Reading a nanobody interface, side chain by side chain

On one helix of our target sits a glutamate that meets two loops of a nanobody at once, with an arginine reaching toward it from each. The target is a response regulatory domain-containing protein from Brevibacillus, and we are going to compare a ranked series of variants of that nanobody. Every structure and effect here is predicted, and none rests on measurement.

Here is the target: MATIMLAEDEAVLRMLIGDTLEDEGHELDIACDGEEALQKIGQNEYDLIILDYMMPKLTGFEVLQQLKQMDDKKAVKVLILSAKSQHAEQEKMREAGADDFMPKPFSPMDLVRKVEEMLA

And here is the starting nanobody: QLQLVESGGGLVQAGGSMRLSCAASRNIRFAIVGWHRQAPGKQRELVAKIEGGRTDYADSVKGRFTISRDNTKNTVYLQMNSLKVEDTAVYYCAAERSEYGPAYWGQGTQVTVSS

Predicted complex (target, then binder):
């Protein structure tokens, strides 16, 4: 029901997240690194952006920082995927404008619930 | 995973028309989708591609072939008009969802143009 950008460089996780959200009826755009994610964010409109914290070229933090400088992207929701050991980095990203976090590992059902909550 | 299935090929007389379909198992609104063809003894070549609202064509088919997308059906079409014998080939649909992700290919559909 929503248009979602997924930025994730790890192929297996990207496929799992993508299949999970597409099976729920969401429309996905895919980026495999931070540079591709930023390019697509500038070209398209999304209801939700899911960013892995660690990505090649630009990290999820760097993408978030640039996203929040875009005047026409202030309302888009941002979910960060992070390792559980990255608590201090979560605070930096929250200050930069991240709306919520999902620690890895997570179940598909937890992801679906989080996405539904953020889009409500 | 994204799967692609081509259909609509067959036998047609020169000067005739034919429309190929490429049905996708997932949304392809954001994908780069292309039609490729491979004639006997030749290398596979890009014929037409669509990315968003932008289209591009090989010189050999400009003005005769039109690529289009129906996002409500997750389907990409290739309308082929004024067909020539040299258009005879197996036609393949290919899609890329990301520049650095995998390309997805259909199994191909035969188009044979008789004089």
């Amino acid at each position: 029901m929503a248009t979602i950008m997924l930025a994730e460089d790890e192929a297996v996780l990207r496929m799992l997240i993508g299949d999970t959200l597409e099976d729920e009826g969401h429309e996905l755009d895919i980026a495999c690194d931070g540079e591709e994610a930023l390019q697509k964010i500038g070209q398209n409109e999304y209801d939700l952006i899911i960013l892995d914290y660690m990505m090649p070229k630009l990290t999820g933090f760097e993408v978030l920082q640039q996203l929040k400088q875009m005047d026409d992207k202030k309302a888009v929701k941002v979910l960060i995927l992070s390792a559980k050991s990255q608590h201090a980095e979560q605070e930096k990203m929250r200050e930069a404008g991240a709306d919520d976090f999902m620690p890895k590992p997570f179940s598909p059902m937890d992801l679906v619930r989080k996405v539904e909550e953020m889009l409500a | 995973q994204l799967q692609l299935v081509e259909s609509g090929g067959g036998l047609v007389q020169a000067g005739g028309s034919m429309r190929l379909s490429c049905a996708a198992s997932r949304n392809i609104r954001f994908a780069i989708v292309g039609w490729h063809r491979q004639a006997p003894g030749k290398q596979r070549e890009l014929v037409a591609k669509i990315e968003g609202g932008r289209t591009d064509y090989a010189d050999s088919v400009k003005g005769r072939f039109t690529i289009s997308r129906d996002n409500t059906k997750n389907t990409v079409y290739l309308q082929m008009n004024s067909l020539k014998v040299e258009d005879t080939a197996v036609y393949y649909c290919a899609a890329e969802r990301s520049e650095y992700g995998p390309a997805y290919w259909g199994q191909g559909t035969q188009v044979t143009v008789s004089s």

Numbering is sequential along each chain, with no antibody scheme. Our glutamate is target E22, and its partners are binder R26 in CDR1 and R97 in CDR3. R26 also pairs with target D19 and D23. Further along CDR1, R29 pairs with target E27, and F30 rests against the target's strands. In CDR3, S98 and E99 hydrogen-bond to target E36, and Y100 to target K57. From the framework, Q1 leans on target M15. Each trial puts one mutation into the best design so far, the incumbent, and is judged against it.

We begin with S98H, and the predicted effect is strongly negative. The serine lies against target I30 and hydrogen-bonds to target E36. With histidine, the nanobody cannot be placed reliably. Perhaps the ring is too large for a spot that suits a small hydroxyl.

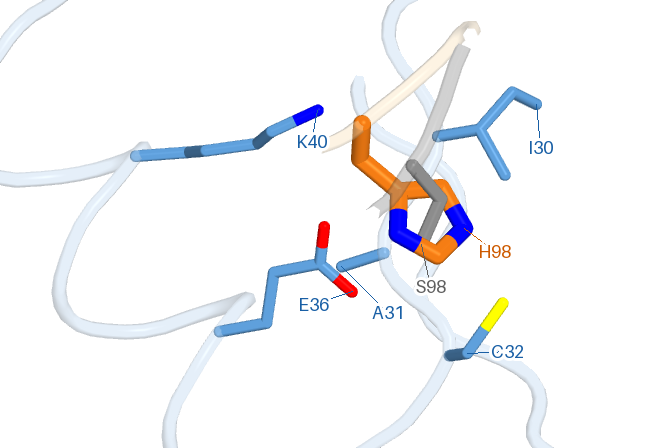
S98H laid onto the earlier design's pose, with the old side chain gray, the new one orange, and target I30, C32, E36 and K40 blue. In every panel, a dashed line is a polar contact in that particular model; some don't hold up in repeat predictions, and the text doesn't count them.

Trial 2, A31F in the binder's CDR1, comes out far behind in the prediction. The alanine has no consistent contact with the target, yet phenylalanine leaves the binding mode uncertain. There is no direct contact to lose, so I can only suggest that the bulk disturbs the loop.

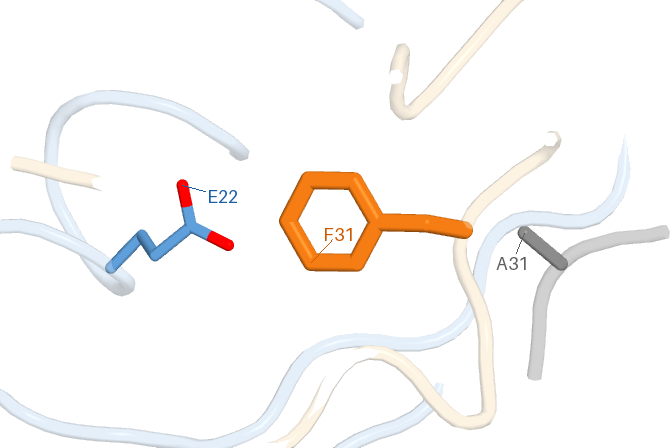
Binder mutation A31F, with target E22.

Trial 3, N27Y, is predicted to boost binding. The asparagine hydrogen-bonds to target E22 and touches target E27. Tyrosine gives up that hydrogen bond and lies against target H26 and E27, while binder R29 stops packing against E27 but keeps its salt bridge. A broad aromatic face may be worth more here than the amide's bond. We carry N27Y forward.

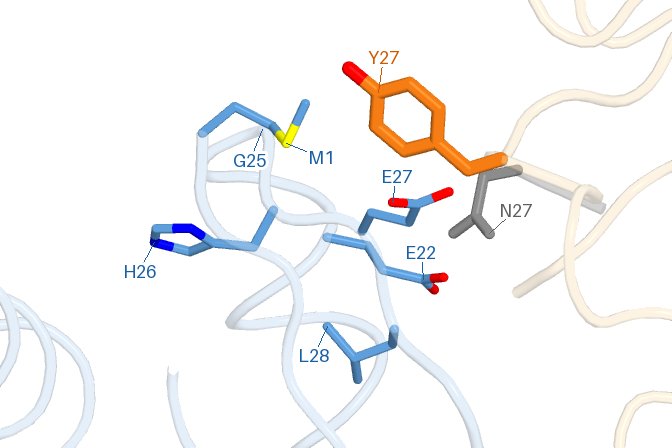
N27Y beside target E22, G25, H26 and E27.

In trial 4, Y100K has a large negative predicted effect. In this incumbent the tyrosine only grazes target C32, D33 and K57, and the lysine variant yields no trustworthy arrangement. You might expect an amine to suit D33, but K57 is nearby too, and repulsion is one possible explanation.

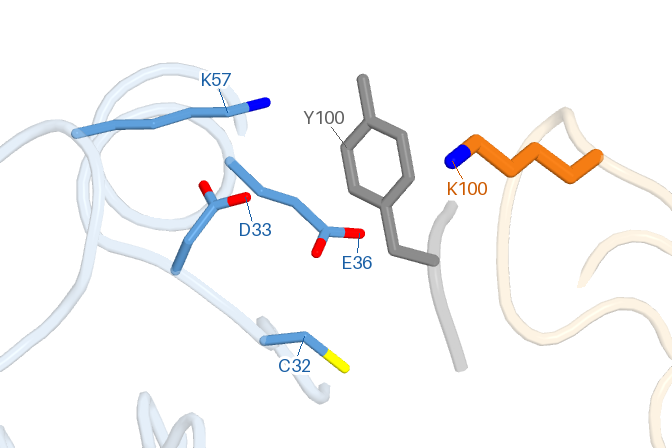
Y100K laid onto the earlier design's pose, with target C32, D33, E36 and K57.

Trial 5 is R26F, which is predicted to diminish binding sharply. Arginine spreads its positive charge over a wide, flat tip, well suited to bridging target D19, E22 and D23. Phenylalanine offers those carboxylates neither charge nor a hydrogen-bond donor, and the modelled complex becomes uncertain.

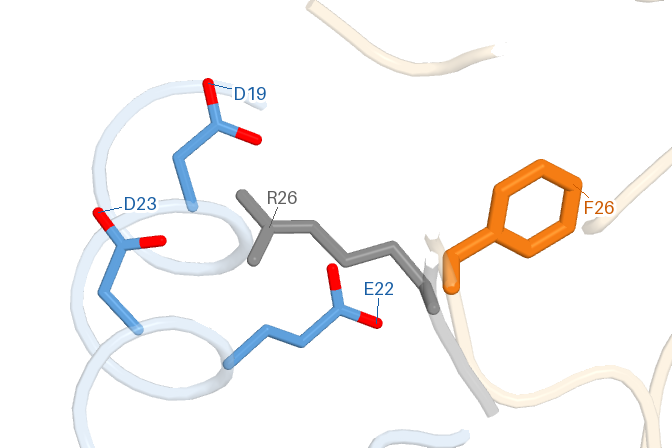
R26F with target D19, E22 and D23.

Trial 6 puts R26H at the same position, and it too falls far behind in the prediction. Histidine still touches target E22 and hydrogen-bonds to D23, and binder Y100 settles against target C32. But the salt bridges from position 26 are gone. Taken together, the two substitutions suggest that this acidic patch needs reach and a full positive charge.

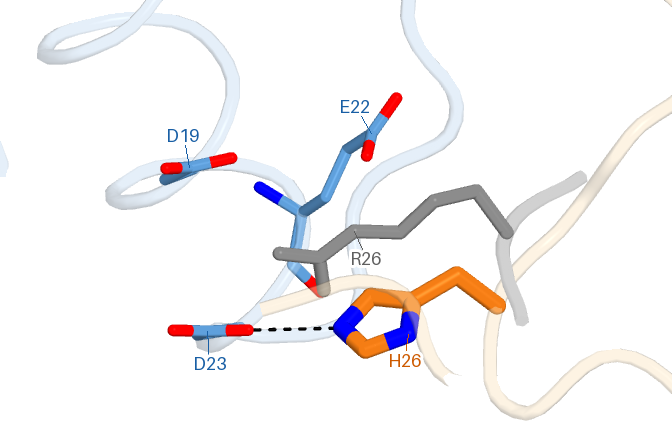
R26H with target D19, E22 and D23.

With F30T, in trial 7, the predicted effect is heavily negative. The phenylalanine nestles among target T3, E27, L28, D29, N44 and Y46. Notice that most of these are polar, yet their carbon atoms still offer a surface for a ring. Threonine is probably too small to cover it, and the variant has no dependable placement.

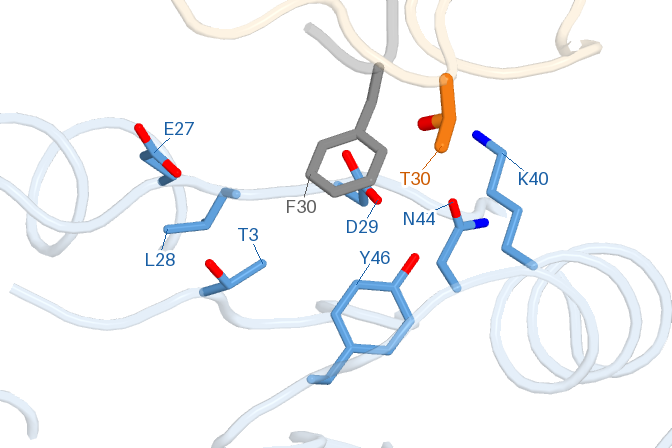
F30T among target T3, E27, L28, D29, N44 and Y46.

Trial 8, A103V in CDR3, comes out ahead in the prediction. Neither alanine nor valine makes a lasting contact with the target, although binder Y100 now rests on target C32. The branched side chain might support the loop from within, but the contacts do not establish that. A103V joins N27Y in the incumbent.

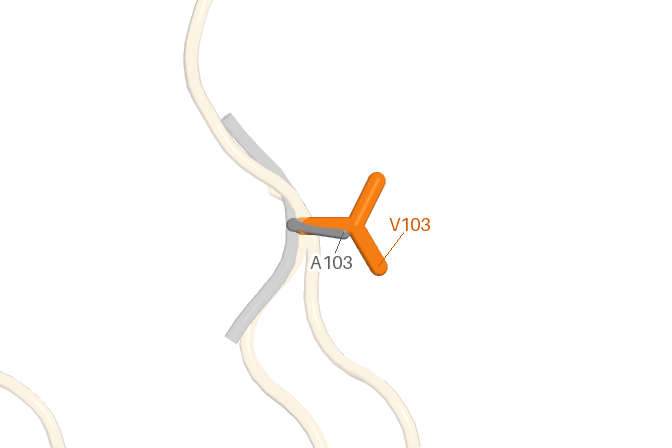
A103V, with no target residue close enough to be drawn.

Trial 9, Y27E, is predicted to diminish binding greatly. We remove the ring that lies on target H26 and E27, and no reliable complex emerges. Lost packing may be part of the cost. The mutation also brings a negative charge toward the target's own E27, which would be expected to repel it.

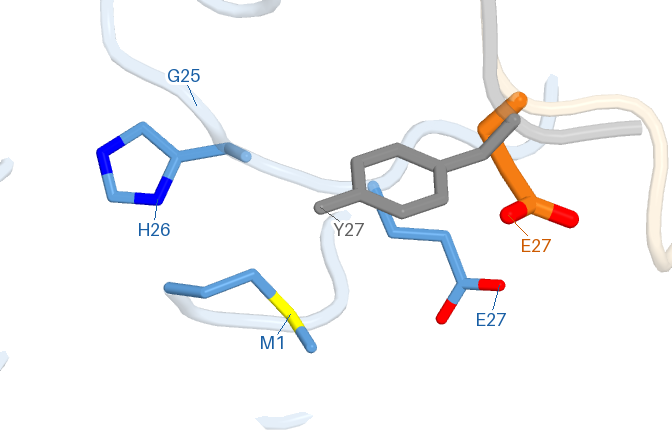
Binder Y27E laid onto the earlier design's pose, with target M1, G25, H26 and E27.

For trial 10 we have V33M in CDR1, and the predicted effect is positive. Neither side chain steadily touches the target, and binder Y100 loses its packing on target C32. So the contacts do not explain the gain, which may come from packing inside the nanobody. The incumbent now carries N27Y+V33M+A103V.

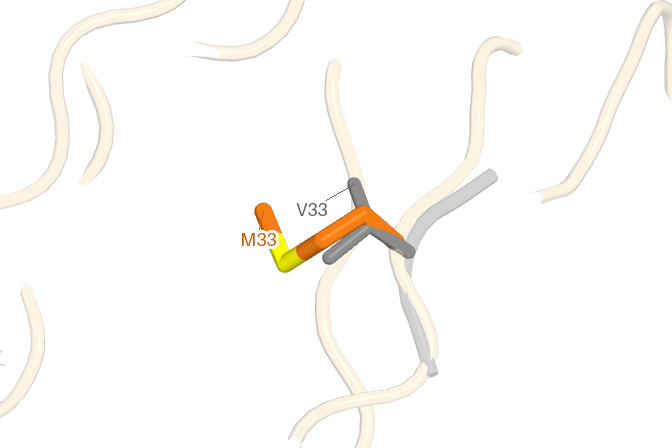
V33M, with no target residue near enough to show.

Trial 11 repeats F30T on this incumbent, and again it comes out far behind in the prediction. The ring has the same target partners, T3, E27, L28, D29, N44 and Y46, and without it the docking is again unresolved. The mutations at binder positions 33 and 103 apparently cannot make up for its loss.

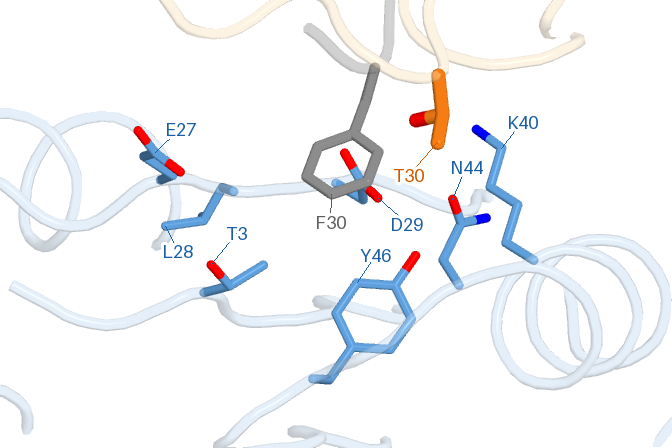
F30T with target T3, E27, L28, D29, N44 and Y46.

Trial 12, G101E, has a strongly negative predicted effect. Glycine just brushes target C32. Glutamate reaches target I30 and R14, forming a salt bridge with the arginine, and binder Y100 regains its packing on C32. These added contacts do not account for the outcome. Glycine permits backbone shapes that other residues resist, and the loop may need one of them.

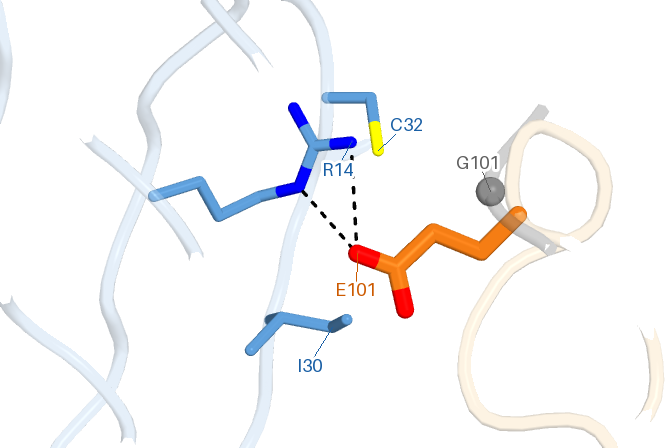
G101E with target R14, I30 and C32.

In trial 13, Y100D leaves predicted binding about the same. The tyrosine's hydrogen bond to target K57 goes, and aspartate sits against target C32, close to the like charge of D33. Binder E99 also ends up near the like charge of target E36. Why this costs so little is unclear, but it suggests that lysine's trouble on an earlier incumbent goes beyond losing the ring. We keep the tyrosine.

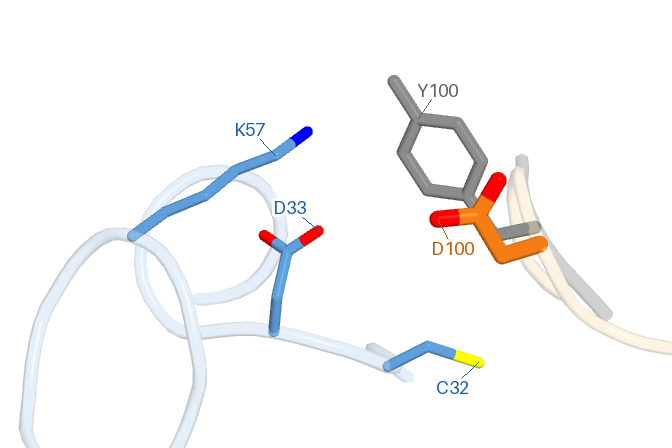
Y100D with target C32, D33 and K57.

Trial 14, S98Y, is predicted to diminish binding by a wide margin. Tyrosine spreads across target R14, I30 and C32 but loses serine's hydrogen bond to target E36. Now watch the rest of the interface. Binder R97 gains a salt bridge to target D19 and packing on E22, while binder R26 loses D19 and binder Q1 lets go of both M15 and D19. The large ring seems to shift how the nanobody sits.

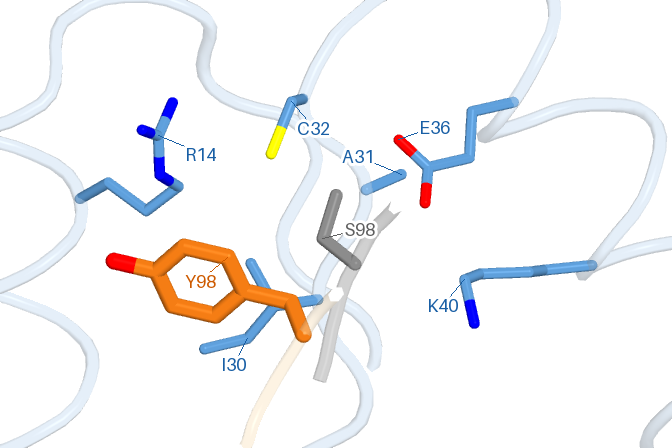
S98Y with target R14, I30, C32 and E36.

S98V, in trial 15, also lands far behind in the prediction. Valine touches target I30 and C32, but has no hydroxyl for target E36. Once more, binder Q1 loses target M15 and D19, and binder R26 loses its bridge to D19. Since even a modest side chain does this, the missing hydrogen bond may matter alongside size.

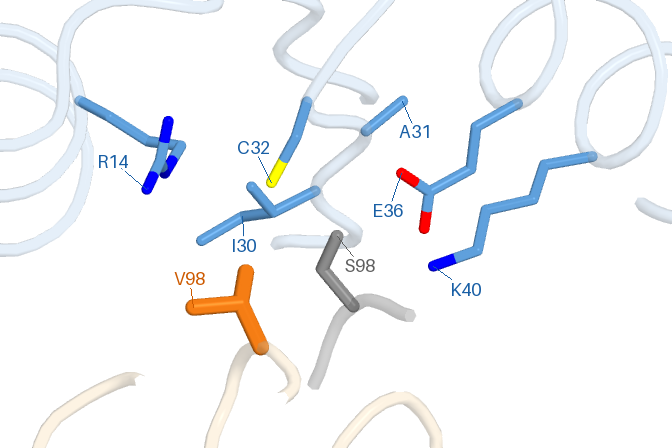
S98V with target R14, I30, C32 and E36.

Trial 16 takes us back to CDR1 with R29S, and the predicted effect is large and negative. The arginine forms a salt bridge with target E27, whereas the serine variant cannot be positioned with confidence. A short, neutral side chain presumably lacks both the reach and the charge for that pairing.

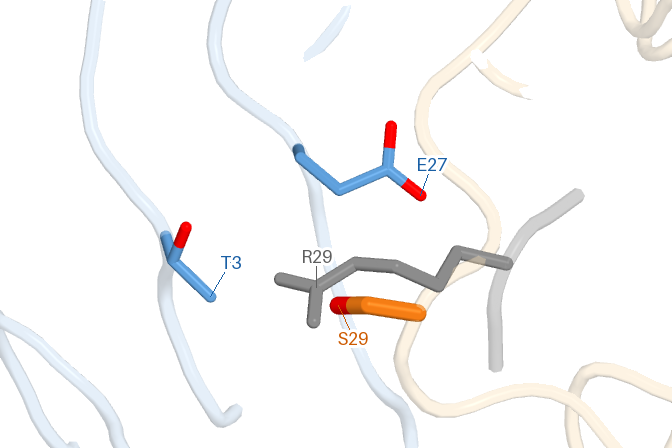
R29S with target T3 and E27.

Trial 17, G101S, comes out far behind in the prediction. Glycine's faint touch on target C32 gives way to no stable contact. Binder R97 picks up target D19 as binder R26 loses it, and binder Q1 parts from target M15 and D19. With both a small neutral residue and a larger charged one faring badly, a backbone preference for glycine becomes more plausible.

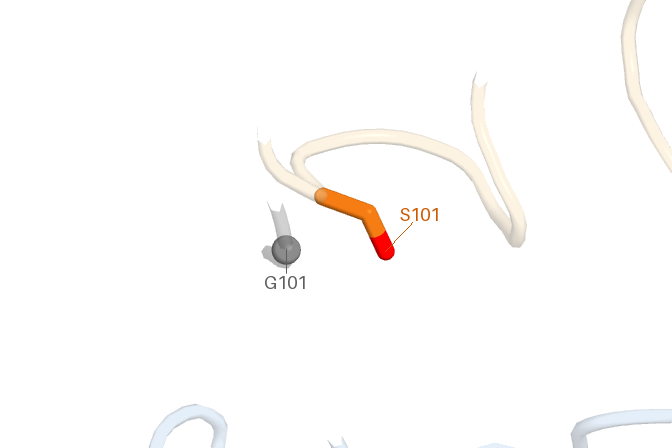
G101S, with the old binder laid onto the new pose and no target residue close enough to be drawn.

Trial 18, S98G, is predicted to diminish binding, though less severely than the other mutations at this position. Glycine only skims target I30, C32 and E36, without serine's packing or hydrogen bond. Binder Q1 loses target M15, R26 loses target D19, and R97 loses its backbone hydrogen bond to target K40. Binder Y100 gains packing on target C32, but E99 sits near the like charges of target D33 and E36. My reading is that losing the hydroxyl is costly, and that adding bulk costs more still.

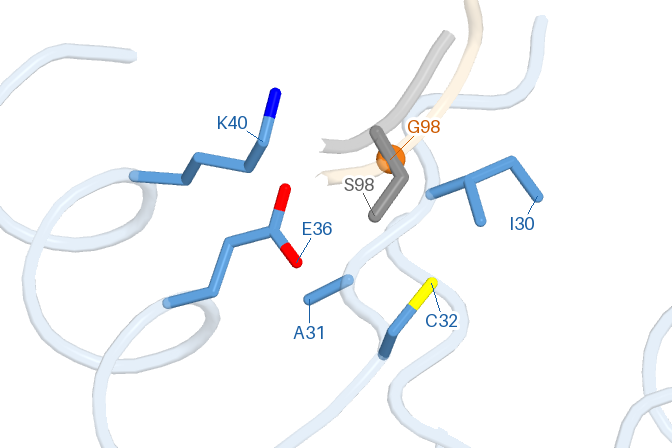
S98G with target I30, C32, E36 and K40.

That leaves N27Y+V33M+A103V as the best design of the series, far ahead of the start in the prediction and with a confidently modelled interface. Here is its sequence: QLQLVESGGGLVQAGGSMRLSCAASRYIRFAIMGWHRQAPGKQRELVAKIEGGRTDYADSVKGRFTISRDNTKNTVYLQMNSLKVEDTAVYYCAAERSEYGPVYWGQGTQVTVSS

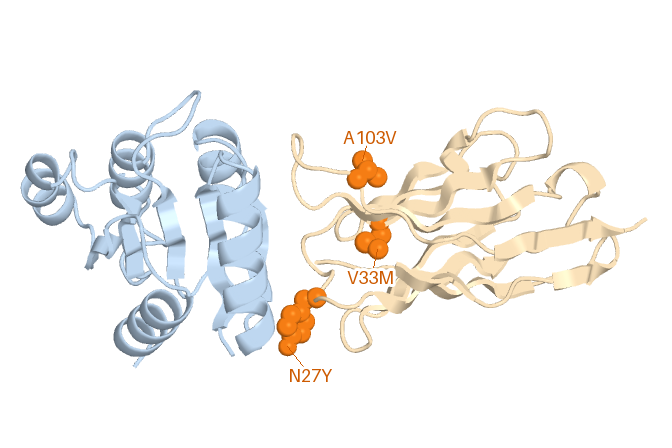
The whole final complex, with the target pale blue, the binder pale orange and the side chains that differ from the start as orange spheres.

So what does this target want from a binder? The predictions favor long, positive side chains facing its acids: binder R26 at target D19, E22 and D23, and binder R29 at target E27. Binder R97 pairs with target E22 in the same way, though no trial mutates it. They favor aromatic rings in CDR1, with F30 across the target's strands and Y27 against target H26 and E27. In CDR3 they favor a small hydroxyl at binder position 98 for target E36, and glycine at 101. Away from direct contact, they prefer methionine to valine at binder position 33 and valine to alanine at 103, while position 100 accepts either tyrosine or aspartate.

What the predictions disfavor in the binder is neutralizing R26 or R29, shrinking F30, or putting glutamate at 27, phenylalanine at 31 or lysine at 100. They also warn against enlarging positions 98 and 101, even when the new side chain touches more of the target.